A tryptophan, with its broad aromatic ring, stood out on a strand of the target, bacterial 3-demethylubiquinone-9 3-methyltransferase. The site around it included an arginine and a helical surface rich in hydrophobic side chains. All structures and outcomes here were computed, so each verdict reflects a prediction about the interface and not a measured affinity.

Target sequence: MTKQIYPCLWFDGQAEAAATFYCGIFKNSKITSANPMVVNFELNGQRFTGLNGGPEFRFNEAISFTVDCDNQQEIDHYWNSLIADGGSEGRCGWLKDKFGVSWQIVPSNLAELLSDPAKAEKVMQAFLKMNKFDIATLENV

Starting minibinder: MKKVEKAVDRLEELVNNRAINLKQFIPVLLNIIPAADVYLEQLKKDGESEGYIKREERKAEKLEKRMEKLLLIVVKQEQ

This is the structural model for those sequences.
Amino acid sequence: MTKQIYPCLWFDGQAEAAATFYCGIFKNSKITSANPMVVNFELNGQRFTGLNGGPEFRFNEAISFTVDCDNQQEIDHYWNSLIADGGSEGRCGWLKDKFGVSWQIVPSNLAELLSDPAKAEKVMQAFLKMNKFDIATLENV
Amino acid sequence: MKKVEKAVDRLEELVNNRAINLKQFIPVLLNIIPAADVYLEQLKKDGESEGYIKREERKAEKLEKRMEKLLLIVVKQEQ
Repeated sequence: MTKQIYPCLWFDGQAEAAATFYCGIFKNSKITSANPMVVNFELNGQRFTGLNGGPEFRFNEAISFTVDCDNQQEIDHYWNSLIADGGSEGRCGWLKDKFGVSWQIVPSNLAELLSDPAKAEKVMQAFLKMNKFDIATLENV
Repeated sequence: MKKVEKAVDRLEELVNNRAINLKQFIPVLLNIIPAADVYLEQLKKDGESEGYIKREERKAEKLEKRMEKLLLIVVKQEQ
């Protein structure tokens, strides 16, 4: 077994608040250790570190976390929860949470929805107008 | 918008050379959209003129149309 690679997320004082926020959203999650400088936590079994490193770095769209969703209930849960309390919506499943971290909340069957040449353009035209993906709309183009 | 246009030009080369499949095309598509959106929002924050912003928005719309056409080509290549 190779050792796991894991993200270190840079915050300006909000590392434990962020970890608590994410742990309330992802089912198999927990904070494993915390002090004022560093928080270790897990989301769906993936290890993370949060570091209160100060104001020098900011998140941007160059890194994003993708959540593949099997149904609309999963999309709605992650979308609504992650944008809560000051997050912002983007198009095509993109969002930025209140800490500035970028997420992509995507149907796991998007390739299947796009695979029919008779529907592919209409499917793309539909989701280019969406922020949160709506699977039923894409199915019924 | 030049950087986003270059990314779409590269995507088109891959499609025309049959060097990209649908599963590979989708992540590229989904990541180009925010690049254009972030660029346009920055123009507004920087106080650029309304006319310039509208011209750049039309360029983004044309790039989306190009990507729609490329998607159809990729889907047909996989048939």

The binder met the target through its second and third helices. Below, Glu61 and all residues numbered 90 or above belong to the target, and the rest to the binder. Each variant was compared with the parent sequence, the best design up to that point.

Changing isoleucine 33 to methionine lowered predicted affinity. From the second helix, Ile33 had touched the target's Arg91, Cys92 and Leu128, whereas methionine kept only Leu128. A branched side chain probably filled this space better than a slender, flexible one.

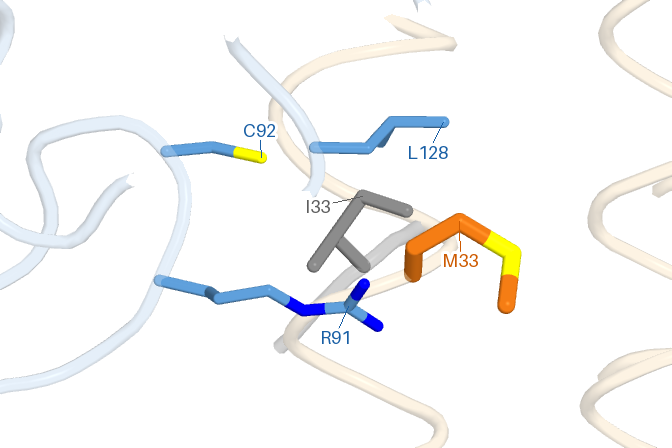
Isoleucine 33 to methionine beside Arg91, Cys92 and Leu128, with the old side chain gray, the new one orange and target residues blue. Throughout, dashed lines are the polar contacts of just the one model drawn; the description keeps to bonds found in a majority of the models.

With leucine 30 to methionine, proline 34 to glycine and aspartate 37 to phenylalanine, predicted affinity was far lower. Met30 kept the backbone hydrogen bond to Trp94 but traded Leu110 for Cys92 and Phe133. Gly34 hardly reached Trp94, and Phe37 could not reproduce the salt bridge to Arg91. Any of these changes could have contributed.

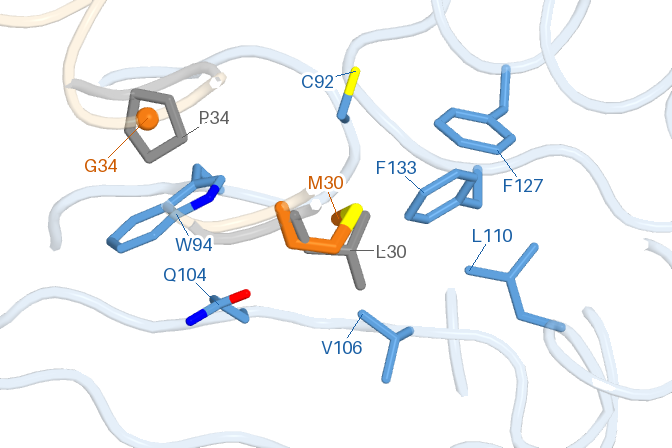
Leucine 30 to methionine and proline 34 to glycine, near target Cys92, Trp94 and Phe133.

Proline 34 to asparagine raised predicted affinity and entered the parent sequence. Both residues lay against Trp94; elsewhere, Leu71 gained contact with Leu114 and Ile33 lost Arg91. Proline lacks the backbone amide hydrogen that helices use, so replacing it may have relaxed the second helix.

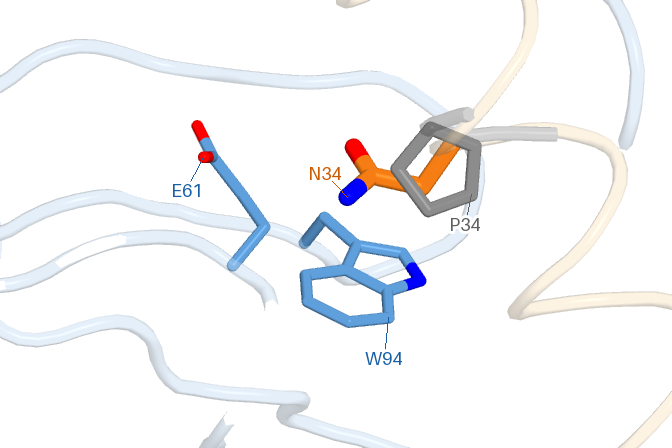
Proline 34 to asparagine, with target Glu61 and Trp94.

Predicted affinity rose with glutamate 64 to aspartate, lysine 65 to glutamine and glutamate 68 to valine, and these third-helix substitutions were all carried forward. Asp64 preserved the Arg91 salt bridge and Leu128 contact. Gln65 hydrogen-bonded to Gln125, a role previously held by Glu68, while Val68 rested against Glu121 and Met124. Removing a negative charge near Glu121 may have helped, although no substitution was tested alone.

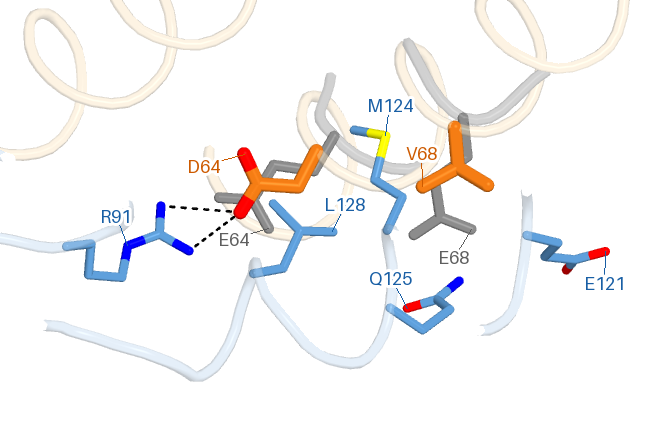
Glutamate 68 to valine and glutamate 64 to aspartate, with target Arg91, Glu121 and Met124.

Alanine 7 to serine, valine 28 to alanine and glutamate 41 to alanine left predicted affinity about the same. None of these positions engaged the target consistently before or after, and the parent sequence stayed.

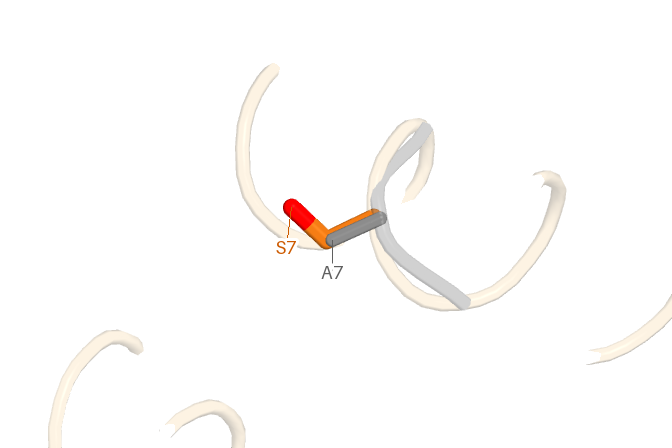
Alanine 7 to serine, with no target residue near enough to draw.

Alanine 36 to serine made no appreciable difference to predicted affinity and was not kept. Although on the second helix, neither residue held a lasting target contact.

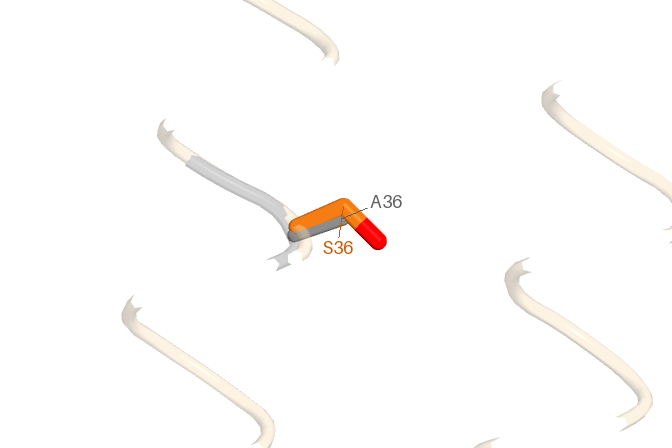
Alanine 36 to serine, with no target residue close enough to show.

A variant combining leucine 29 to alanine, methionine 67 to arginine and leucine 72 to glutamine had lower predicted affinity. Ala29 gave up most of leucine's packing against Met124 and Phe127, while Arg67, like methionine, only grazed Met124. Gln72 exchanged contact with Ala120 for a hydrogen bond to the Pro117 backbone. Placing polar groups by this hydrophobic surface may have been costly, but the effects could not be separated.

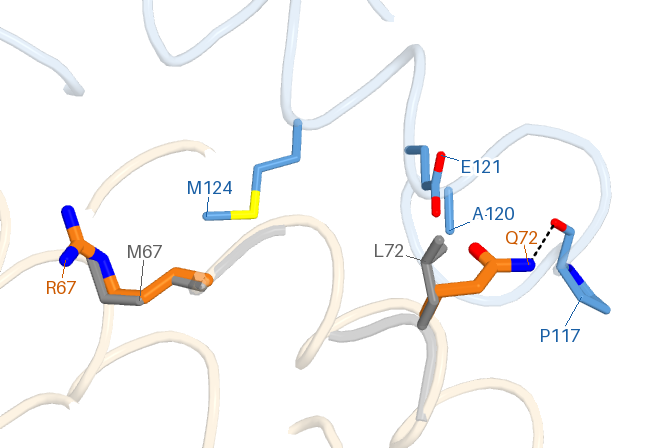
Leucine 72 to glutamine and methionine 67 to arginine, with target Pro117, Ala120, Glu121 and Met124.

Asparagine 34 to serine, aspartate 64 to alanine and leucine 72 to tyrosine together lowered predicted affinity. Ser34 still met Trp94, and Tyr72 touched Pro117 in place of Ala120. Ala64 retained Leu128 but had no charge to pair with Arg91, a plausible source of the decline.

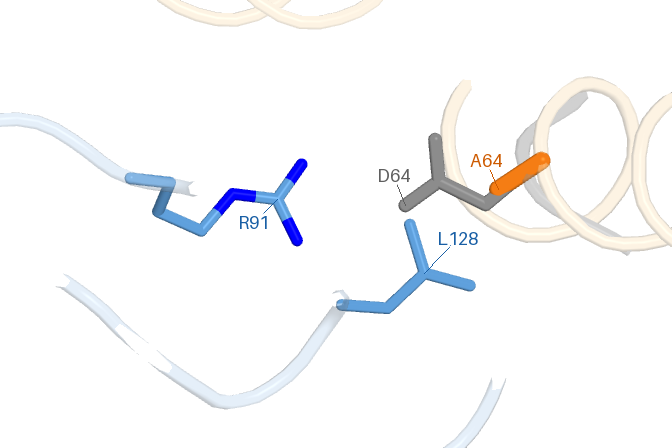
Aspartate 64 to alanine, with target Arg91 and Leu128.

Predicted affinity fell steeply with asparagine 34 to glutamine, leucine 71 to tyrosine and valine 75 to phenylalanine. Gln34 added contact with Glu61, Tyr71 left Ala120 and hydrogen-bonded to the Leu114 backbone, and Phe75 reached Ser115. Meanwhile, Leu22 lost Ala111, Leu114 and Ser115. The larger rings may have pushed that part of the second helix off the target.

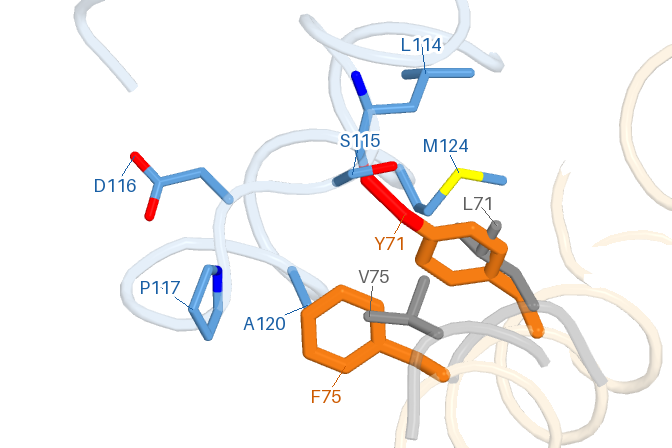
Leucine 71 to tyrosine and valine 75 to phenylalanine, with target Leu114, Ser115 and Pro117.

Glutamine 24 to arginine, proline 27 to valine and leucine 29 to alanine gave higher predicted affinity, and this variant became the parent sequence. The contacts did not readily explain it: none of the new residues held the target steadily, and the packing of Leu29 on Met124 and Phe127 was gone. Lys23 gained Ala111, while Leu30 lost Val106. Removing another helical proline may have helped, and Leu29 was evidently dispensable in this setting.

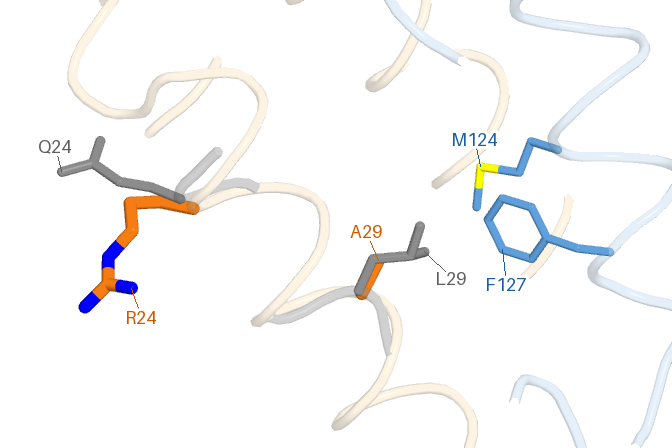
Leucine 29 to alanine and glutamine 24 to arginine, with target Met124 and Phe127.

Combining leucine 30 to glutamine, isoleucine 33 to methionine and leucine 72 to arginine made predicted affinity far lower. Gln30 hydrogen-bonded to the Cys92 backbone, but the bond to Trp94 disappeared, and Met33 lost Cys92. Arg72 formed a salt bridge with Glu121, while Leu22 slipped from Ala111 and Leu114. The new polar interactions apparently could not offset the disrupted fit.

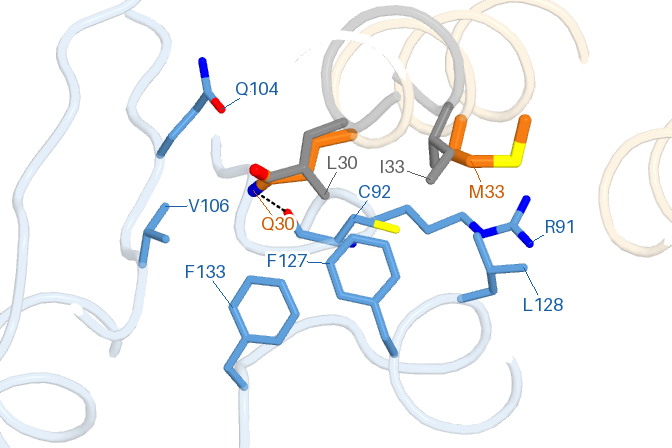
Leucine 30 to glutamine and isoleucine 33 to methionine, with target Arg91, Cys92, Phe127 and Leu128.

Predicted affinity was lower after leucine 22 to glutamate, glutamine 65 to phenylalanine and leucine 72 to tyrosine. Glu22 lost Ser115 and placed a charge against nonpolar Ala111 and Leu114, probably a poor match. Phe65 forfeited the hydrogen bond to Gln125, and Tyr72 again traded Ala120 for Pro117.

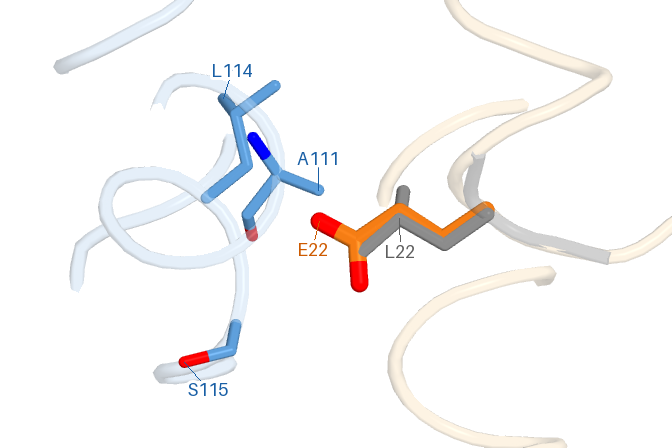
Leucine 22 to glutamate, with target Ala111, Leu114 and Ser115.

The variant with asparagine 34 to lysine, aspartate 64 to glutamate and valine 68 to alanine showed lower predicted affinity. Lys34 touched Glu61 as well as Trp94, and Glu64 maintained the Arg91 salt bridge. Ala68 only brushed Glu121 and Met124, where valine had packed, suggesting that it was too small.

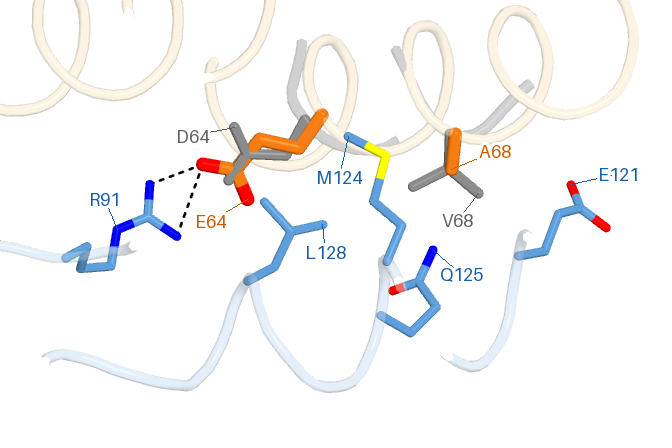
Aspartate 64 to glutamate and valine 68 to alanine, with target Arg91, Glu121 and Met124.

Leucine 30 to glycine, on its own, sharply lowered predicted affinity. Glycine made only glancing contact with Cys92, Trp94 and Phe127, and the backbone hydrogen bond to Trp94 vanished. Leu22 and Lys23 also lost Ala111, and Leu71 lost Leu114. Although that bond used the backbone, leucine's bulk and helical preference probably held it in position.

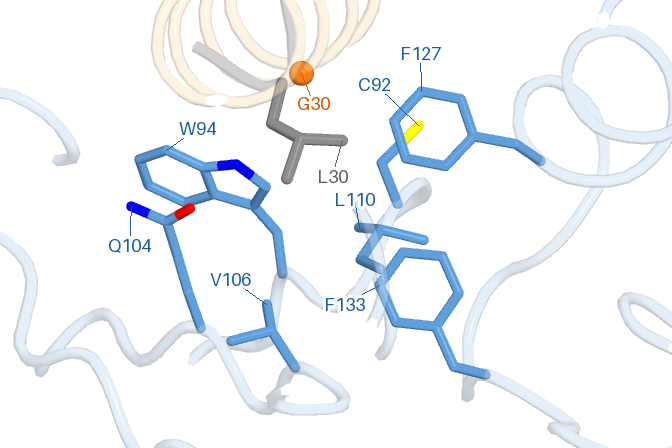
Leucine 30 to glycine, with target Cys92, Trp94 and Phe127.

Leucine 30 to lysine, isoleucine 33 to phenylalanine and valine 75 to glutamine produced much lower predicted affinity. Lys30 kept the Trp94 bond and added one to Gln104, but brought a charge among Cys92, Phe127 and Phe133. Phe33 extended to Met124, and Gln75 left Pro117 to bond with the Leu114 backbone. Leu22 and Leu71 both lost Leu114, so charge burial and displaced packing were plausible costs.

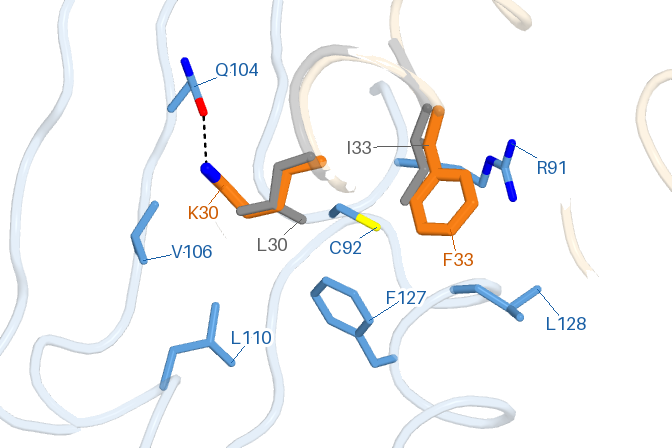
Leucine 30 to lysine and isoleucine 33 to phenylalanine, with target Cys92, Gln104, Phe127 and Leu128.

With leucine 30 to histidine, asparagine 34 to serine and aspartate 37 to histidine, predicted affinity dropped a long way. His30 hydrogen-bonded to Trp94, Gln104 and the Cys92 backbone, and Ser34 stayed against Trp94. However, His37 lacked the Arg91 salt bridge, and Leu22 lost Ala111 and Leu114. Extra hydrogen bonds may have gained little here, because polar groups must shed water to form them.

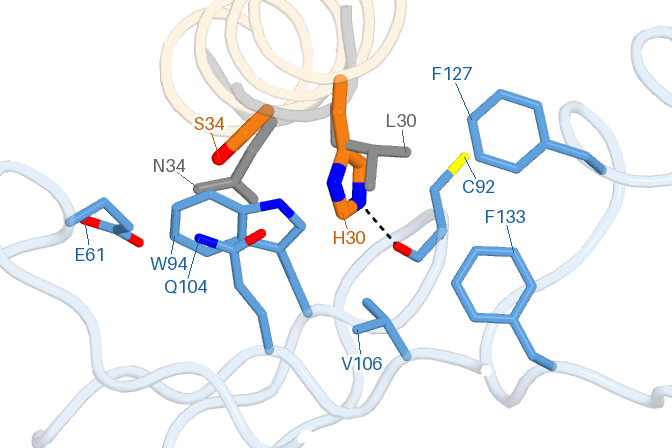
Leucine 30 to histidine and asparagine 34 to serine, with target Cys92, Trp94 and Gln104.

The best design carried Arg24, Val27, Ala29, Asn34, Asp64, Gln65 and Val68. Its predicted affinity was far higher than that of the starting binder, and its interface was modelled with confidence.

Final sequence: MKKVEKAVDRLEELVNNRAINLKRFIVVALNIINAADVYLEQLKKDGESEGYIKREERKAEKLDQRMVKLLLIVVKQEQ

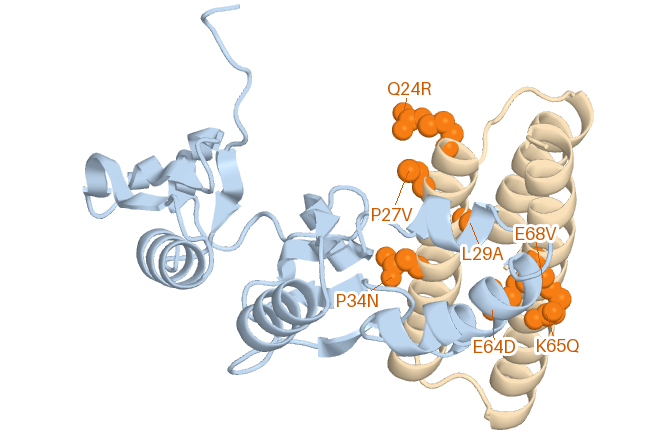
The final complex, with the target pale blue, the binder pale orange and side chains that differ from the start as orange spheres.

Overall, the predictions favored aliphatic side chains at the heart of the interface: Leu30 with its backbone bonded to Trp94, and Ile33 against Arg91, Cys92 and Leu128. Single substitutions supported both, as well as asparagine over proline at position 34. Combined substitutions pointed, less decisively, to Leu22, Val68, Leu71, Leu72 and Val75 along the target's surface from Ala111 to Met124, to acidic residues at 37 and 64 facing Arg91, and to Gln65 as a partner for Gln125.

The predictions disfavored every variant that replaced Leu30, as well as those that put aromatic rings on the third helix or removed a salt bridge to Arg91. They favored a second helix without proline, and added hydrogen bonds never rescued a variant in which Leu22 had come away from the target.